The target is the transcription antitermination protein NusB from Rhodospirillaceae.

Target sequence: MTFKIKSERMGMAQTQGKGERQVRSAAARLAAVQALYSLDVGEGSVEELVRAFMNGAVGGYTMVDVPDPAGIFDPTETRTELEPPDGELFCQLVRGAAAERARLDEVIQATLSSDWPWERLEALVRAILRAGVYELLERPRTPPKVAIKEYVDIALAFYSGPETKLVNALLDRVARSARPEAFGTKAG

Starting minibinder: MPTLAEVREALRDQPIEVGGQPVPAGYAENAMADPDDPDPRVVLVEVFYFDFDAGRFRNRRVRVRLP

Computed backbone of the complex, before any changes:
Amino acid sequence: MTFKIKSERMGMAQTQGKGERQVRSAAARLAAVQALYSLDVGEGSVEELVRAFMNGAVGGYTMVDVPDPAGIFDPTETRTELEPPDGELFCQLVRGAAAERARLDEVIQATLSSDWPWERLEALVRAILRAGVYELLERPRTPPKVAIKEYVDIALAFYSGPETKLVNALLDRVARSARPEAFGTKAG
Amino acid sequence: MPTLAEVREALRDQPIEVGGQPVPAGYAENAMADPDDPDPRVVLVEVFYFDFDAGRFRNRRVRVRLP
């Protein structure tokens, strides 16, 4: 099921020898999306969330339940040694997307197709789009196709419907507009 | 007893509170009846989320009342 894919994806990436940097970046993006969601629907502040993250992130371990393959649900806490999330990426995504929220929302609304009215987007979808658009616009060192894939993967962890196609299409349009040379298109 | 998908849909506009943090219903990875509560609207939900106070990902079980 979808939730098992999230926790298994995290644990399997570590055990399958995916690059440490790649795993740390994915964890940072997922945590940043959750932070932006929390800021949208809750009462926390950017600096409280960033401070809490930085204080905890130096602690070193992520605890992840191992799914029960026999189908009998019995949540078992297992300590899996995971690389800590990329703290600089997390902080930049959260601080930057929160500070630029109005601009990011304008870009998203201008890019949405008529099939997806802004007012009907779930808060989690908005958080994914805000983080994704921010990264595409403000982190030029990340190849656009890599960034798009990472946020589509986050959406796939939560949605099996059309939301993942929305995330992919919107971020692709933003990236092609902002970074046309990365897609083999001449600027201008 | 509702399925995980039905629980996530019932809560789609209502954050799950986990240790004072609002977490989206889509973070729910499992749902089950609460053996200590006869109310069929009360469920236990297992949530995989980032715990900002601990600075790490965590799986937690929380009690939720469905609308």
């Amino acid at each position: 099921m979808t939730f098992k894919i999230k926790s298994e994806r995290m644990g399997m990436a570590q055990t399958q020898g995916k690059g440490e940097r790649q795993v740390r970046s994915a964890a940072a993006r997922l945590a940043a999306v959750q932070a932006l969601y929390s800021l949208d629907v809750g009462e926390g502040s950017v600096e409280e969330l960033v401070r809490a993250f930085m204080n905890g992130a130096v602690g070193g371990y992520t605890m992840v339940d191992v799914p029960d393959p026999a189908g009998i649900f019995d949540p078992t806490e297992t300590r899996t040694e995971l690389e800590p999330p990329d703290g600089e990426l997390f902080c930049q995504l959260v601080r930057g997307a929160a500070a630029e929220r109005a601009r990011l929302d304008e870009v998203i609304q201008a890019t949405l197709s008529s099939d997806w009215p802004w007012e009907r987007l779930e808060a989690l979808v908005r958080a994914i789009l805000r983080a994704g658009v921010y990264e595409l616009l403000e982190r030029p060192r990340t190849p656009p196709k890599v960034a798009i894939k990472e946020y589509v993967d986050i959406a796939l962890a939560f949605y099996s419907g059309p939301e993942t196609k929305l995330v992919n299409a919107l971020l692709d349009r933003v990236a092609r507009s902002a970074r046309p040379e990365a897609f083999g298109t001449k600027a201008g | 007893m509702p399925t995980l998908a039905e629980v996530r849909e019932a809560l789609r506009d209502q954050p799950i509170e986990v240790g004072g943090q609002p977490v989206p219903a889509g973070y729910a990875e499992n749902a089950m009846a609460d053996p200590d509560d006869p109310d069929p609207r009360v469920v236990l939900v297992e949530v995989f989320y980032f715990d900002f106070d601990a600075g790490r990902f965590r799986n937690r079980r929380v009690r939720v009342r469905l609308p």

All structures and outcomes described here are computed predictions, not laboratory measurements.

## Variant 1

Problem: How does the starting design, the initial reference, respond to A28L in a loop and F57M in strand 5?

Solution: Predicted binding is reduced, so the reference stands. Binder Phe57 rests against target Met10, Ala27 and Leu30, while Ala28 grazes target Phe3. The variant cannot be placed reliably. Flexible methionine may cover that hydrophobic patch less well than a ring, though Leu28 could also be responsible.

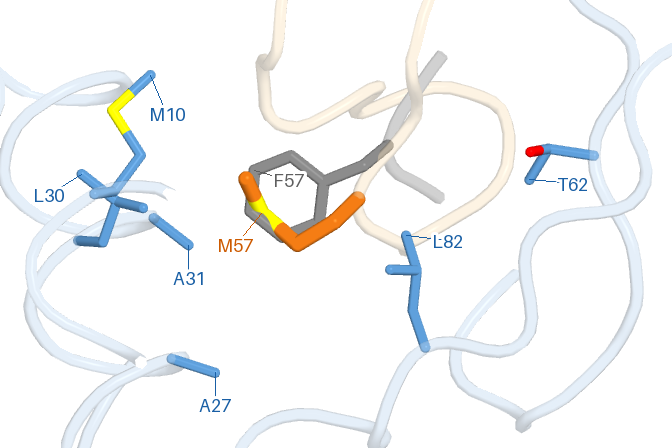
F57M near target Met10, Ala27 and Leu30, with the old side chain gray, the new one orange and target residues blue. These views use one predicted model apiece and draw its polar contacts as dashes; the discussion ignores those that don't recur across predictions.

## Variant 2

Problem: What follows from the loop substitutions P24L and D53W?

Solution: The pair reduces predicted binding and is dropped. Binder Pro24 sits against target Tyr37 and Leu124, and Asp53 just reaches target Ala52. No dependable arrangement emerges for the variant. Leucine is still hydrophobic, so the cost may lie in losing proline's rigidity or in adding tryptophan's bulk.

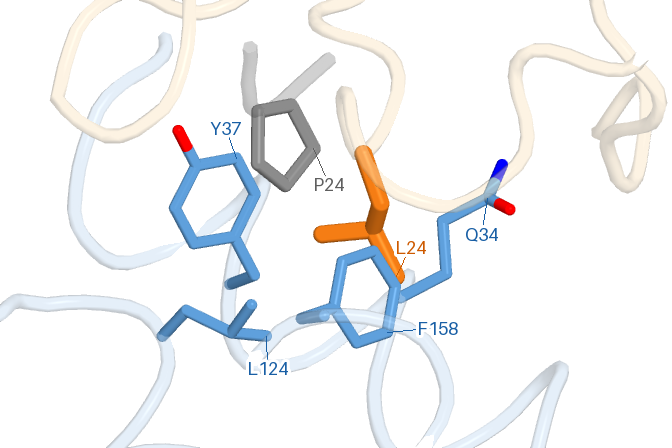
P24L beside target Tyr37 and Leu124.

## Variant 3

Problem: Strand 4 receives Y49E and F50V. What happens?

Solution: Predicted binding is greatly reduced, and neither is kept. Binder Phe50 lies against target Ala31 and Phe53, and its backbone hydrogen-bonds to target Gln34, which binder Tyr49 also brushes. The new contacts are uncertain. Valine is plausibly too short to replace the ring, and glutamate adds a charge next door.

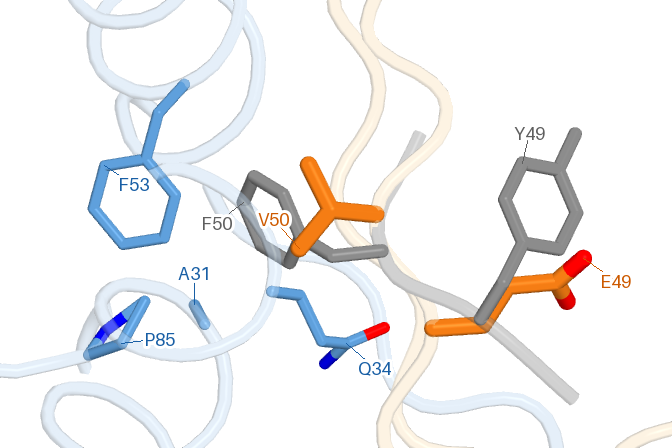
F50V and Y49E with target Ala31, Gln34 and Phe53.

## Variant 4

Problem: What is the effect of F50Y in strand 4 with A54I in the following loop?

Solution: Predicted binding is improved, making this the reference. Binder Tyr50 keeps phenylalanine's contacts and also reaches target Pro85. Ile54 skims target Gly56 and Gly60, where alanine skimmed only Gly56. Binder Phe52 stops packing against target Gln34. The slightly longer aromatic side chain may fill its site better, although the two substitutions are not tested separately.

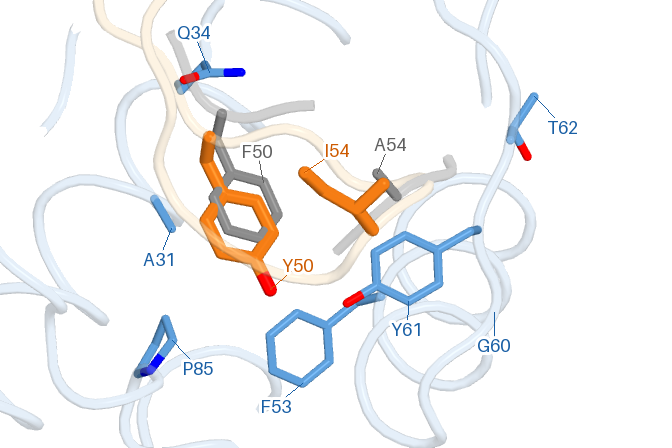
F50Y and A54I among target Ala31, Phe53, Gly60 and Pro85.

## Variant 5

Problem: How does the binder fare with P24A and F52A in loops and R60A in strand 5?

Solution: Predicted binding is sharply reduced, and the reference stays. Binder Phe52 nestles against target Leu49, Phe53 and Phe90, and Pro24 against target Tyr37 and Leu124, while Arg60 has no lasting contact. The variant finds no reliable placement, probably because alanine strips hydrophobic surface from two patches at once.

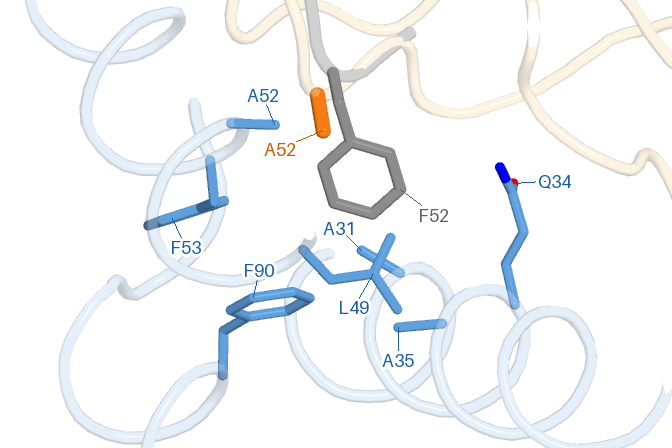
F52A, overlaid on the reference pose, near target Leu49, Phe53 and Phe90.

## Variant 6

Problem: Q21L in strand 2 joins the loop substitutions G26A and Y27M. What is the result?

Solution: Predicted binding is greatly improved, and all three enter the reference. Binder position 21 trades a light touch on target Gln34 for light touches on Ser38 and Leu49. Ala26 packs against target Phe158, which glycine only grazed. Met27 retains tyrosine's contacts with target Gln34 and Phe158 but loses the packing and backbone hydrogen bond with Lys6.

The binder shifts: its Pro15 meets target Tyr37, its Pro22 backbone bonds to target Ser38, and its Glu29 leaves target Lys4. A closer nonpolar fit may explain the gain, but no single substitution can be credited.

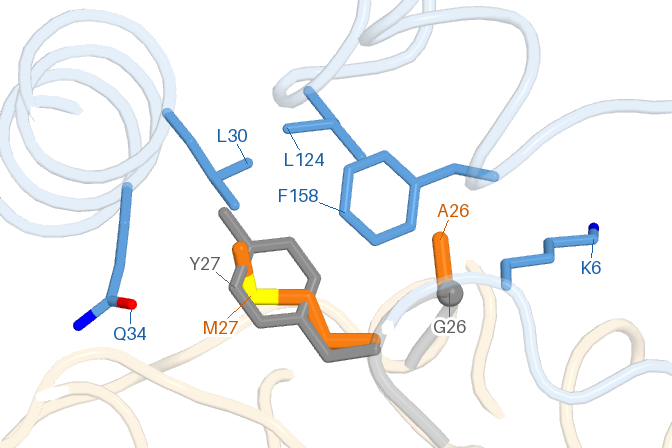
Y27M and G26A with target Lys6, Gln34 and Phe158.

## Variant 7

Problem: What do A5V in helix 1, P22R in strand 2 and Y49T in strand 4 do together?

Solution: They greatly reduce predicted binding and are discarded. Binder position 5 has no steady contact either way. Arg22 keeps proline's contacts with target Ser38 and Val41 and adds Gly42, while Thr49 turns a faint contact with target Gln34 into a hydrogen bond.

The binder moves, gaining contacts with target Lys6, Gln34 and Leu124, but its Pro15 leaves target Tyr37 and its Phe52 leaves target Phe90. Those hydrophobic losses may outweigh the gains.

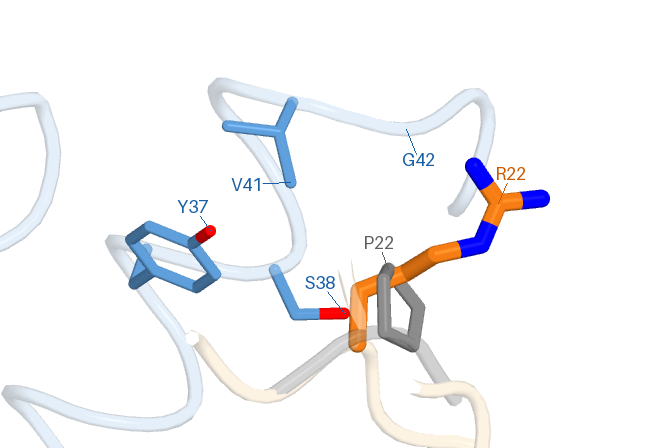
P22R beside target Ser38, Val41 and Gly42.

## Variant 8

Problem: How do E29T in strand 3 and N59R in strand 5 affect the design?

Solution: Predicted binding is essentially unchanged, so the reference remains. Binder Thr29 settles against target Phe3, whereas glutamate only brushed Phe3, Lys6 and Ser7. Arg59 just reaches target Ser7 and Glu77, where asparagine had no stable partner. Binder Pro15 loses target Tyr37, perhaps offsetting these small gains.

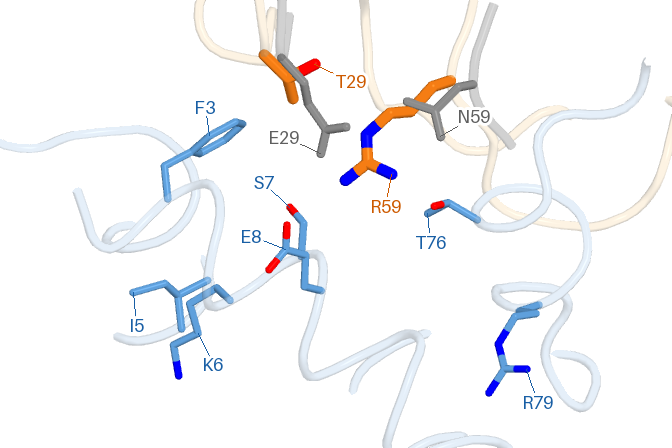
N59R and E29T near target Phe3, Lys6 and Ser7.

## Variant 9

Problem: What comes of E46P in strand 4 and R56E in strand 5?

Solution: Predicted binding is strongly reduced, and both are dropped. In the reference, binder Glu46 has no steady contact and Arg56 grazes target Val64, so the contacts explain little. The variant cannot be positioned with confidence. Proline, lacking a backbone NH, may disrupt the sheet, and the charge reversal could also matter.

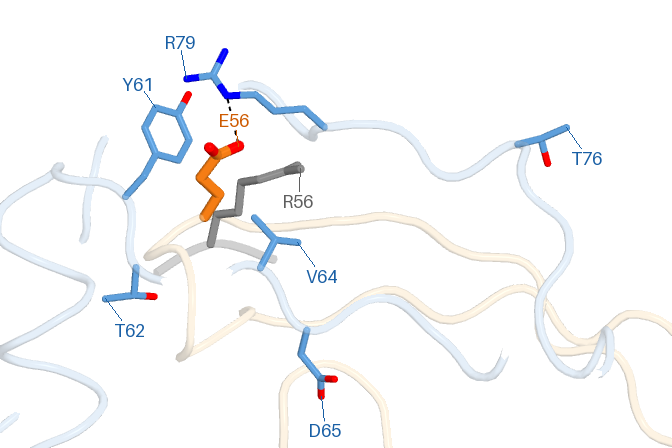
R56E near target Tyr61, Val64 and Asp65.

## Variant 10

Problem: Consider A5Y in helix 1, P24Y in a loop and Y50N in strand 4. How does this compare with the reference?

Solution: Its predicted binding is much reduced, so nothing carries forward. Binder Ala5 has no regular partner, but Pro24 covers target Tyr37 and Leu124, and Tyr50 covers target Ala31, Phe53 and Pro85. The variant's placement is unresolved. Small, polar asparagine seems ill suited to the latter patch, and tyrosine may not fit proline's space.

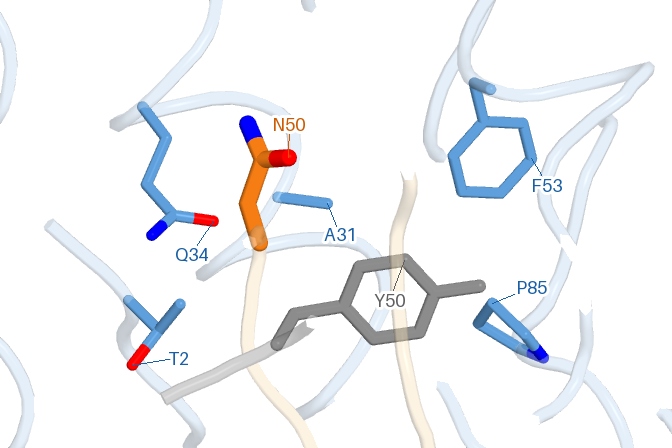
Y50N with target Ala31, Phe53 and Pro85.

## Variant 11

Problem: What happens with V23L in strand 2, M27E in the next loop and E29I in strand 3?

Solution: Predicted binding is greatly reduced, and the reference holds. Binder Leu23 contacts target Gln34 as valine did, and Ile29 firms up a faint contact with target Phe3. Glu27 keeps target Phe158 but loses Gln34. As the binder shifts, its Arg56 gains target Met63 and its Pro15 loses target Tyr37. Replacing methionine with a negative charge against an aromatic ring is a plausible cost.

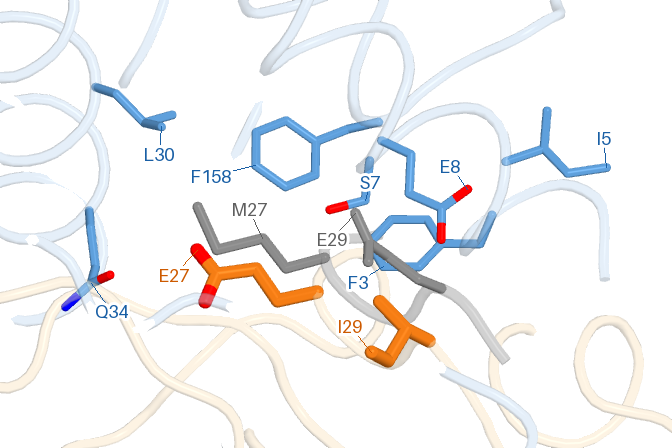
M27E and E29I with target Phe3, Gln34 and Phe158.

## Variant 12

Problem: E17L in strand 1 accompanies E29T in strand 3. What is the outcome?

Solution: This leaves predicted binding about the same, and the reference is retained. Binder position 17 has no persistent contact before or after, and Thr29 gives up glutamate's light contacts with target Phe3, Lys6 and Ser7. Together with variant 8, this suggests that Glu29 contributes little to this reference.

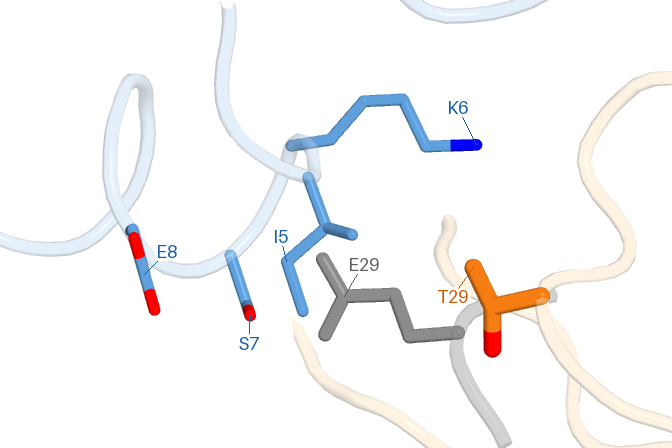
E29T near target Lys6 and Ser7.

## Variant 13

Problem: How does the design respond to R8V in helix 1 and R60K in strand 5?

Solution: Predicted binding is improved, and this variant becomes the reference. Binder Arg8 hydrogen-bonds to the backbone of target Phe158, whereas Val8 has no steady contact. Neither residue at position 60 has one either. The binder's pose shifts, but these contacts do not explain the gain. The lost bond appears dispensable.

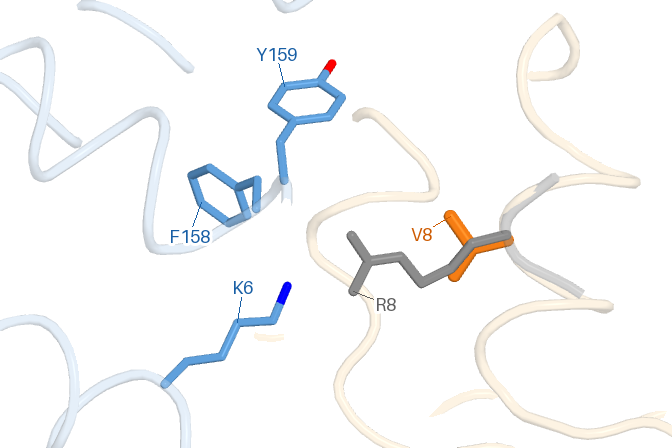
R8V near target Phe158 and Tyr159.

## Variant 14

Problem: What is the effect of P22V in strand 2 with Y50W in strand 4?

Solution: Predicted binding is sharply reduced, so neither is adopted. Binder Pro22 lies against target Ser38 and Val41, with a backbone bond to Ser38, and Tyr50 occupies the site at target Ala31, Phe53 and Pro85. No trustworthy complex emerges for the variant. Tryptophan may be too large, or the strand may need proline's constraint.

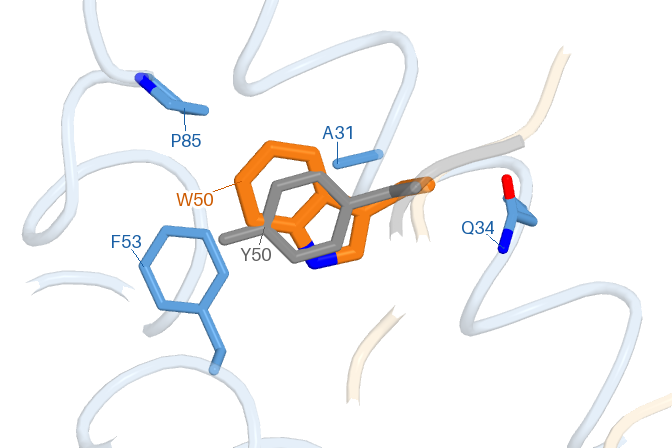
Y50W among target Ala31, Phe53 and Pro85.

## Variant 15

Problem: What follows from P24E in a loop, F48I in strand 4 and R58Y in strand 5?

Solution: The combination greatly reduces predicted binding and is set aside. Binder Phe48 only skims target Ser7, Leu30 and Leu82, and Arg58 has no consistent partner. The new contacts are uncertain, but a likely cause is charged glutamate replacing Pro24 against target Tyr37 and Leu124.

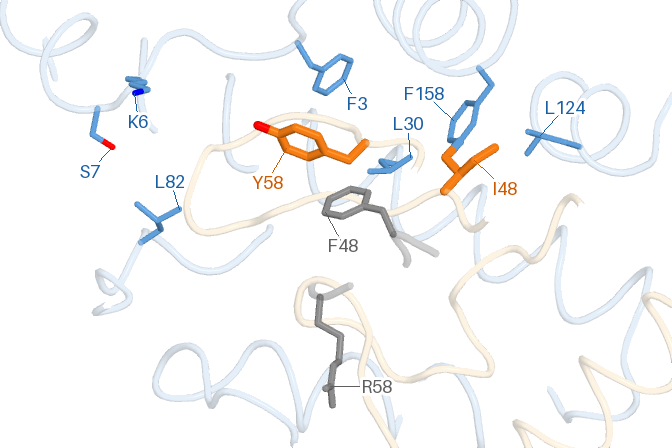
F48I and R58Y with target Ser7, Leu30 and Leu82.

## What the predictions favor

The best design is variant 13, with predicted binding greatly improved over the start and a confidently modelled interface. It carries R8V, Q21L, G26A, Y27M, F50Y, A54I and R60K.

Final sequence: MPTLAEVVEALRDQPIEVGGLPVPAAMAENAMADPDDPDPRVVLVEVFYYDFDIGRFRNKRVRVRLP

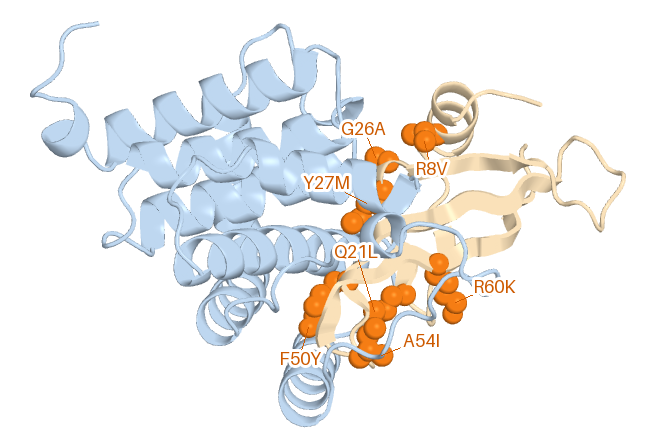
The final complex, with the target pale blue, the binder pale orange and side chains that differ from the start as orange spheres.

The predictions favor aromatic side chains on NusB's hydrophobic surface: binder Tyr50 against target Ala31, Phe53 and Pro85, binder Phe52 against target Leu49, Ala52, Phe53 and Phe90, and binder Phe57 against target Ala27, Leu30, Ala31 and Leu82. Compact prolines at binder positions 15, 22 and 24 cover target Tyr37, Ser38, Val41 and Leu124, while the binder's nonpolar Ala26 and Met27 suit target Phe158. Hydrogen bonds to target Lys6, Gln34, Ser38 and Tyr61, and a salt bridge from binder Arg12 to target Glu122, complete the interface.

Because substitutions come in groups, lessons about single positions remain inferences. On the binder, the predictions argue against replacing Pro22 or Pro24, removing the rings at 52 or 57, placing a negative charge at 27, or putting proline in strand 4. At position 50, they favor a ring the size of phenylalanine or tyrosine over smaller side chains or tryptophan.